Redesigning a minibinder against a 2OG-Fe(II) oxygenase

The binder covers a patch of a 2OG-Fe(II) oxygenase from Pseudomonadota where an exposed strand edge runs beside a helix, with loops at the margins. All structures here are computed, and every effect on binding is a judgement drawn from a predicted interface rather than a measurement.

Target sequence: MIVEREKTHPSTQHSNLGGWQSSWDMDRWGGAPAIKLMAIGRNLANRVTTDRKGNAGSGPHPGYFAVTWHGNMWANVNRSGHGNEFHSHPGAFWSGVYYVDDGGIDADPSLGGELEFMDPRGPLPAMNAPHLGYAMPGGLTGGATERIRPKAGRLVMFPSWMIHQVRPYKGAAERISIAFNLSL

Starting binder, 71 residues: QVTLRLTRRYDPDGDVVWFFLTVDFPNLEDEDPDDIEAAVALWLDFADADDDEDEKTVEINGKTYVLIRSR

Here is the predicted structure of the unmutated complex.
């Protein structure tokens, strides 16, 4: 369904470095799998959201905080050399990505295509020199980064303010993901 | 079996916190969103537990979930 849509609909341009991105209404055209994924995302968000003071809501379970989440959902198809530049999702509260096809990355880490999170303070030396620190009282690092390899069937959810990129995919197959944002 | 993992990161200064939740689905079609919510609730309790275990297995409606807390 996703690859078929790519053939008939032009790419939306946002942070793409090549590749194809659908319109942001995939929960309307993606069928039952897309609807289930959105429901999972909303249910996860309700369990991991608190008020500003860290208090859970008064839902039917401890730690439950129900919100009516507005969701946007889209697909990405990346081929060799494609990725996304560093960005965040202003206006959302939660962001997520589900990997439909990992493009062989799970089996071969040399293919790139990782989801990479930047230190919230911005681009810091740890992005290129994670093994170094500063000789300072209290021990100061060059910051932190994290990379997650795509794996078919993997969902990643994270705060929408986290700056992230998709590193260039080097494989010969298709790297297919479904992304979503949840907002008030 | 579904695997749930939280990753939290603090720098040595203690001022920067970032995290993400990873859920590995062997087959998304088989999942009930309400069961996933229940698994996350149990995982949140496990994430804050004061013990030495890095992972825990639970059963919800006959299905096995592996709960993994970050290091």
């Amino acid at each position: 369904m996703i690859v078929e849509r790519e053939k008939t609909h032009p790419s939306t341009q946002h942070s793409n470095l090549g590749g194809w991105q659908s319109s942001w209404d995939m929960d309307r055209w993606g069928g039952a799998p897309a609807i289930k994924l959105m429901a999972i995302g909303r249910n996860l968000a309700n369990r991991v959201t608190t008020d500003r003071k860290g208090n859970a809501g008064s839902g039917p379970h401890p730690g439950y905080f129900a919100v009516t989440w507005h969701g946007n959902m889209w697909a990405n198809v990346n081929r060799s050399g494609h990725g996304n530049e560093f960005h965040s999702h202003p206006g959302a509260f939660w962001s997520g990505v589900y990997y439909v096809d990992d493009g062989g990355i799970d089996a071969d880490p040399s293919l790139g295509g990782e989801l990479e999170f930047m230190d919230p303070r911005g681009p810091l030396p740890a992005m290129n020199a994670p093994h170094l620190g500063y000789a300072m009282p209290g021990g100061l690092t060059g910051g932190a980064t994290e990379r997650i390899r795509p794996k078919a069937g993997r969902l990643v959810m994270f705060p929408s303010w986290m700056i992230h990129q998709v590193r260039p995919y080097k494989g010969a197959a298709e790297r297919i993901s479904i992304a979503f944002n949840l907002s008030l | 079996q579904v695997t749930l993992r939280l990753t939290r990161r603090y720098d040595p200064d203690g001022d920067v916190v970032w995290f993400f939740l990873t859920v590995d689905f062997p087959n998304l079609e088989d999942e009930d969103p309400d069961d996933i919510e229940a698994a996350v609730a149990l995982w949140l309790d496990f994430a804050d537990a004061d013990d030495d275990e890095d992972e825990k297995t639970v059963e919800i409606n006959g299905k096995t979930y592996v709960l993994i807390r970050s290091r």

The binder's second strand pairs with the target's edge through backbone hydrogen bonds to G153, L155 and M157. A loop then leads into the binder's helix, which lies against target I40, N43, L44 and R47. Each candidate is made from, and compared with, the best design so far, called the working design. Mutations always refer to the binder.

Candidate 1. With L44Q, predicted binding holds steady against the starting design. This helix leucine rests on target R47, whereas glutamine only grazes R47 and V48, so the contact appears to contribute little. Elsewhere, binder E37 gains a hydrogen bond to target H61, and binder D11 loses its salt bridge to target R121. The mutation is not kept.

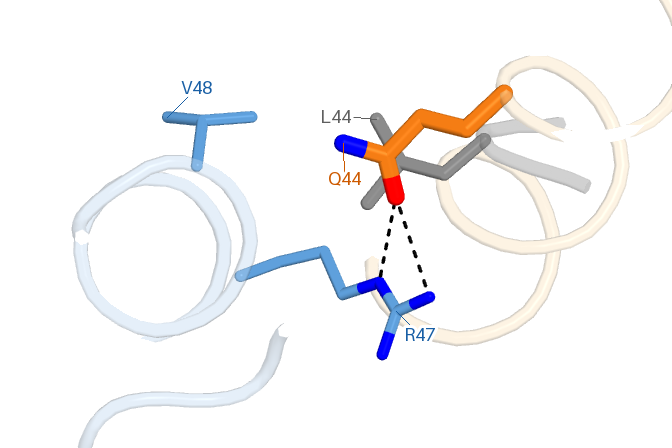
L44Q beside target R47 and V48, with the old side chain gray, the new one orange and target residues blue. These views use one predicted model apiece and draw its polar contacts as dashes; the discussion ignores those that don't recur across predictions.

Candidate 2. Together, F20H, F25L and D34K reduce predicted affinity. On the second strand, H20 hydrogen-bonds to target E146 but gives up the phenylalanine's contact with F158, and L25 no longer reaches target I40. In the helix, K34 loses the aspartate's hydrogen bond to target N43. Thinner hydrophobic packing is a plausible cause, though the three effects cannot be separated.

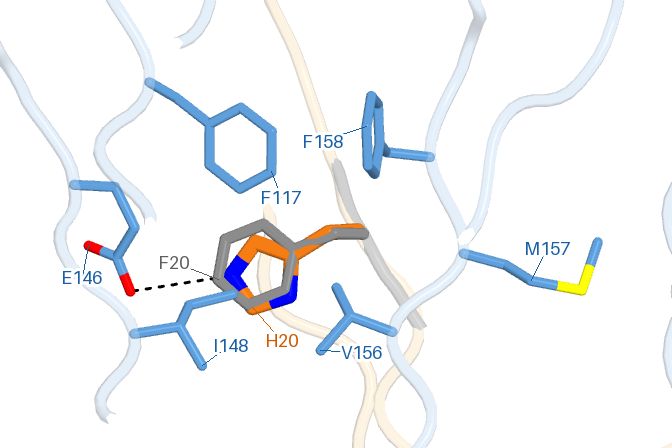
F20H among target F117, E146, I148, V156 and F158.

Candidate 3. The binder carrying D11W, F20M and V23Y is predicted to underperform the working design by a wide margin. In the loop, W11 lies against target R121 in place of a salt bridge. On the strand, M20 loses target V156 and F158, while Y23 adds contact with target L44 and L155. Binder F25 also slips off target I40. Methionine may fill the aromatic site poorly, or tyrosine may crowd its neighbours.

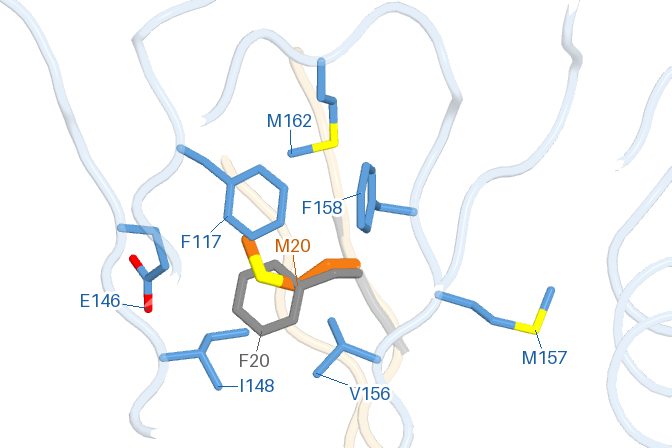
F20M with target F117, E146, I148, V156 and F158.

Candidate 4. I36V is predicted to bind about as tightly as the working design and is not adopted. Shorter by one carbon, this helix side chain leaves target I40 but still touches target L44. The remaining hydrophobic contact seems to be enough.

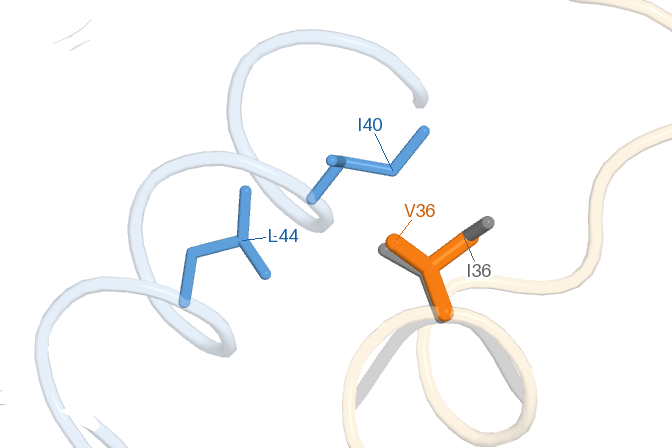
I36V next to target I40 and L44.

Candidate 5. F19Y, F20Y and L28A give a binder that is likely looser than the working design, by prediction. Y19 stays on target W94 and P159, and Y20 gains a hydrogen bond to target E146 while losing V156. In the loop, A28 retains target Y98 but no longer reaches L37. Truncating the leucine may leave a hydrophobic gap, although either new hydroxyl could also carry a cost.

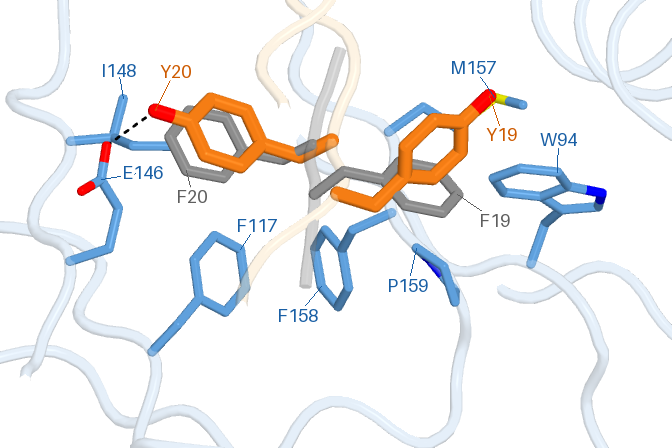
F19Y and F20Y with target W94, F117, E146, I148, F158 and P159.

Candidate 6. With R9Q, L21Q and E29L, we'd expect binding on par with the working design. Q9, on the first strand, gives up the salt bridge to target E146. Q21 leaves target L44 but keeps its backbone bond to M157 and leans on that residue. In the loop, L29 trades a hydrogen bond with target K36 for contact with target A32 and P33. The losses are either minor or offset, and nothing is carried forward.

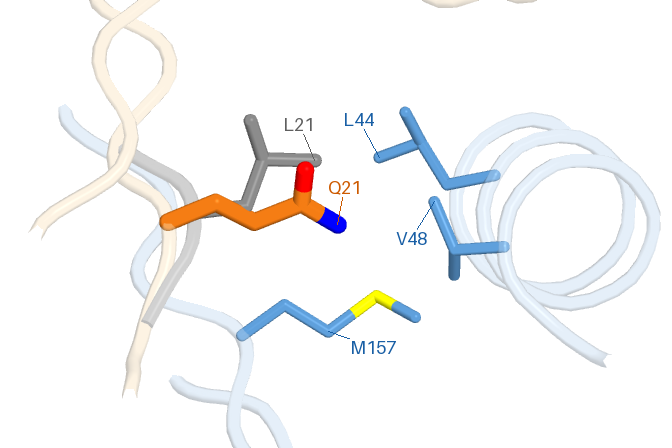
L21Q near target L44, V48 and M157.

Candidate 7. With E31D, predicted binding deteriorates. Both acids make the same backbone-mediated hydrogen bond from the loop to target K36. The salt bridge from binder D11 to target R121 disappears, but it also did in candidates 1 and 6 without a net penalty. The contacts leave this result unexplained.

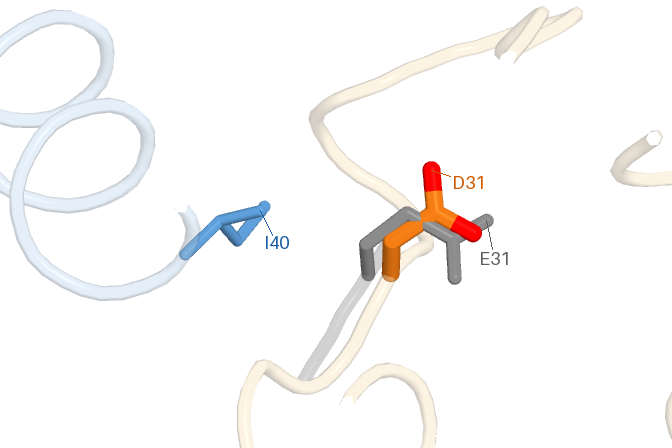
E31D with target I40.

Candidate 8. W18M enhances predicted affinity and becomes the working design. At this strand position, methionine keeps the tryptophan's contacts with target F117, A144, T145, E146 and M162, and exchanges P120 for M118 and D119. Binder V17 now touches target P120, and the D11 salt bridge goes again. A slender, flexible side chain probably settles into this recess more easily than a rigid indole.

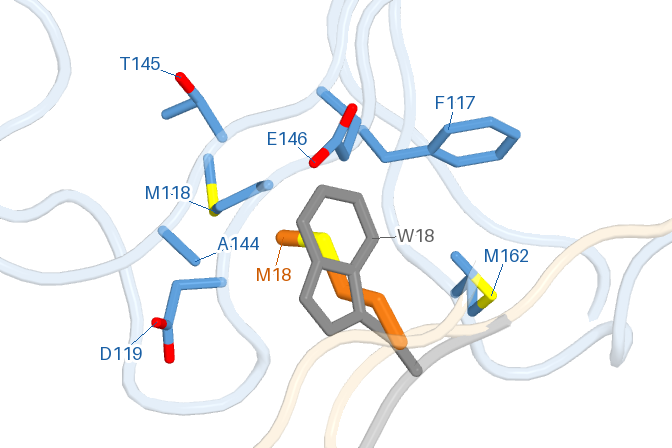
W18M among target F117, M118, D119, A144, T145, E146 and M162.

Candidate 9. The binder carrying F20Y, L28I and V40L is predicted to outperform the working design, and all three are carried forward with W18M. Y20 keeps the phenylalanine's packing and adds a hydrogen bond to target E146. The loop's I28 adds target I40 to L37 and Y98, and the helix's L40 extends to target V48. Fuller packing may explain the gain, but no single mutation can be credited. F20Y also appeared in the weaker candidate 5, so its companions evidently matter.

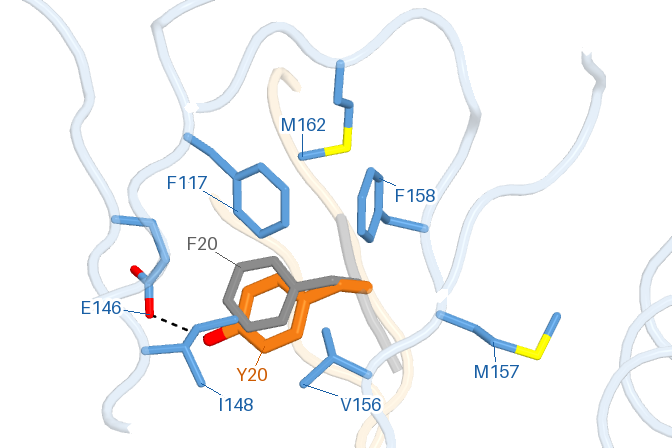
F20Y among target F117, E146, I148, V156 and F158.

Candidate 10. V17L, E31D and E37Q are predicted to bind much more loosely. On the strand, L17 adds contact with target R121, while D31 keeps the loop's bond to target K36. In the helix, Q37 hydrogen-bonds to target N43 but leaves R47. Binder M18 loses target M118 and D119, and binder I28 loses target L37. E31D was unfavourable alone, and removing a negative charge beside target R47 may compound it.

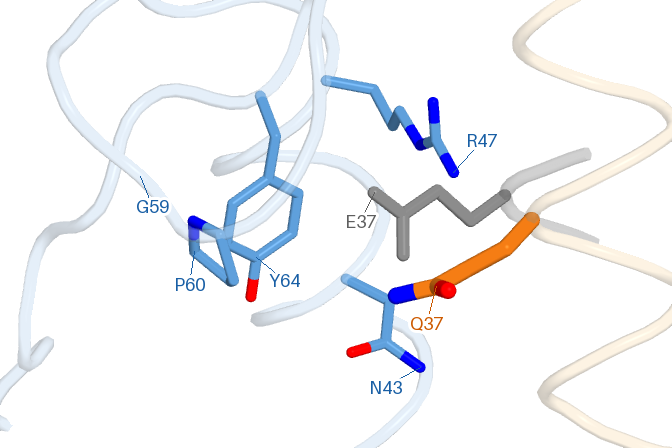
E37Q near target N43, R47 and Y64.

Candidate 11. V23I is likely on par with the working design in predicted binding, so valine stays. Isoleucine preserves the strand's backbone bond to target L155 and adds side-chain contact with target L44 and L155, while binder I28 loses target L37. There seems to be room for an extra carbon, but no net reward.

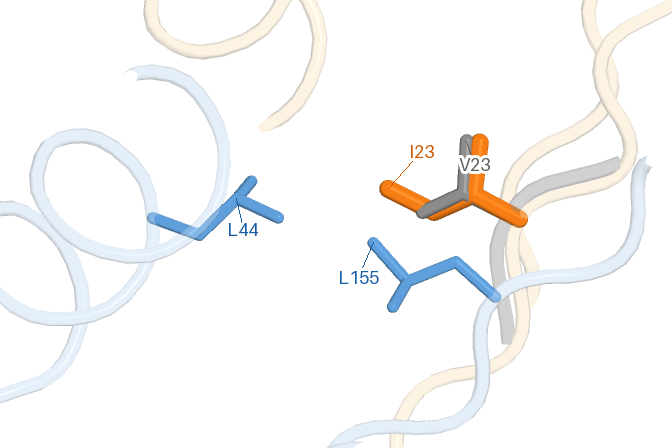
V23I beside target L44 and L155.

Candidate 12. With E31D, E37Q and R71N, we'd expect far weaker binding. Position 71, at the binder's end, has no stable contact before or after. D31 keeps its bond to target K36, and this time Q37 stays against target N43 and R47 and reaches Y64. Binder I28 again leaves target L37. The pair shared with candidate 10 is the natural suspect, and because Q37 still touches target R47, lost charge is a more consistent explanation than lost packing.

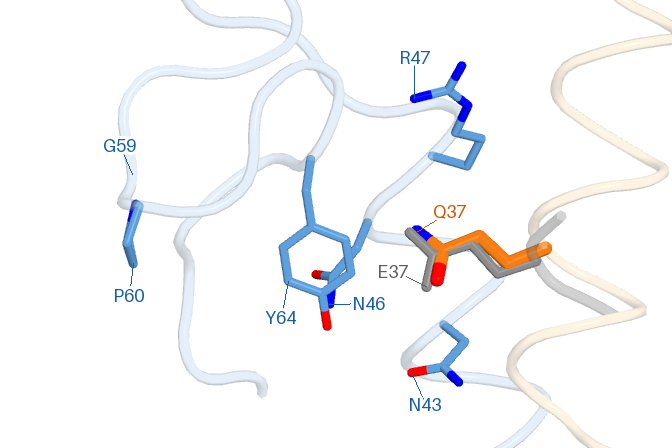
E37Q with target N43, N46, R47 and Y64.

Candidate 13. With R9K, I36Q and L40M, predicted binding falls below the working design's. K9 preserves the salt bridge to target E146, and M40 touches the same target residues as leucine did. Q36 keeps target I40 but loses target L44, as does binder L21. A polar amide probably suits this hydrophobic face of the helix less well than isoleucine or valine, though it is not tested alone.

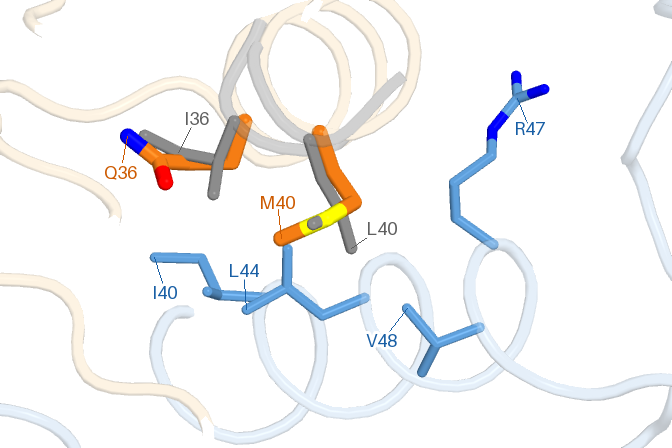
I36Q and L40M against target I40, L44, R47 and V48.

Candidate 14. E37R reduces predicted affinity. The arginine still lies against target N43 and R47 and even gains a hydrogen bond to N43, while binder I36 loses target I40. A positive charge now sits beside target R47, which forms a salt bridge with the glutamate in the starting design. Together with the E37Q candidates, this suggests a preference for an acid here.

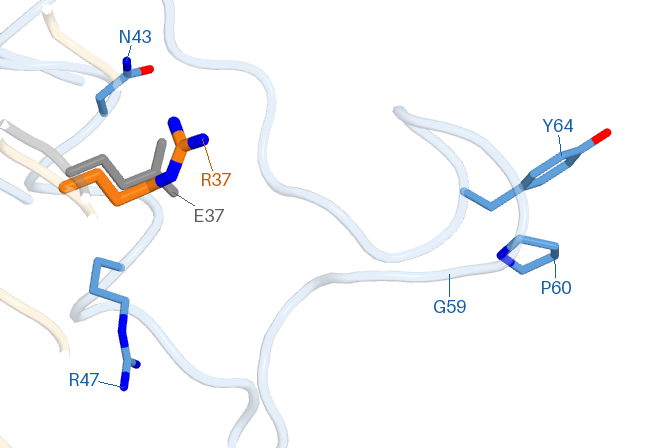
E37R near target N43, R47 and Y64.

Candidate 15. The binder carrying D11Q, F25W and E29Q is predicted to underperform the working design severely. In the loops, Q11 only brushes the target where the aspartate had no lasting contact, and Q29 keeps the glutamate's contacts. W25 adds target Y98 to I40 and L155, but binder I28 loses target L37 and binder T22 shifts from target R154 to V156. The indole may crowd this corner, and two negative charges are gone, but the contacts do not settle the cause.

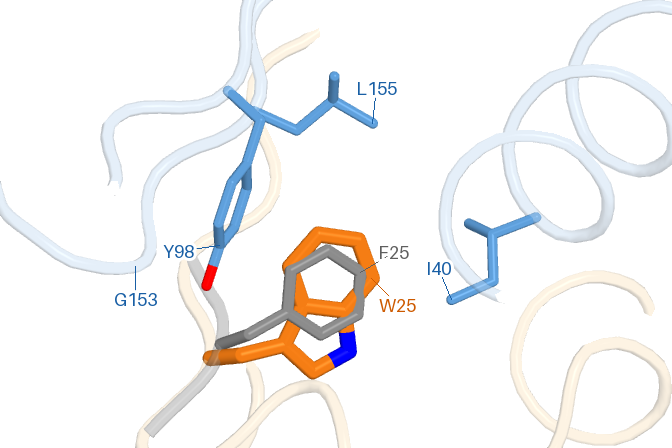
F25W among target I40, Y98, G153 and L155.

The best design overall is candidate 9, which carries W18M, F20Y, L28I and V40L. Its interface is confidently modelled, and it is predicted to bind better than the starting design.

Final sequence: QVTLRLTRRYDPDGDVVMFYLTVDFPNIEDEDPDDIEAALALWLDFADADDDEDEKTVEINGKTYVLIRSR

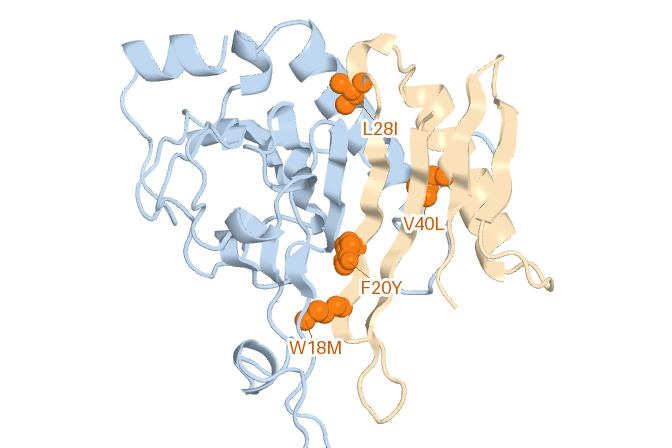
The final complex, with the target pale blue, the binder pale orange and the side chains that differ from the start as orange spheres.

For this target, the predictions favor a binder strand paired with target G153, L155 and M157 and flanked by well-fitted hydrophobic side chains. Methionine is preferred over tryptophan at binder position 18, the one gain traced to a single mutation. Position 20 appears to suit phenylalanine or tyrosine against target F117, I148, V156 and F158, with tyrosine also bonding to E146. Phenylalanine at 25, isoleucine at 28, isoleucine or valine at 36 and leucine at 40 cover the hydrophobic surface around the target's helix, although the evidence at 25, 28 and 40 comes only from combined mutations.

The predictions also favor glutamate at binder positions 31 and 37, near target K36 and R47 respectively. Aspartate at 31 and arginine at 37 each weaken predicted binding alone and are the clearest things to avoid. More tentatively, avoid shrinking 28, making 36 polar, neutralising 37 or resizing 25. Binder positions 9, 21, 29 and 44 look more forgiving, and 23 accepts valine or isoleucine.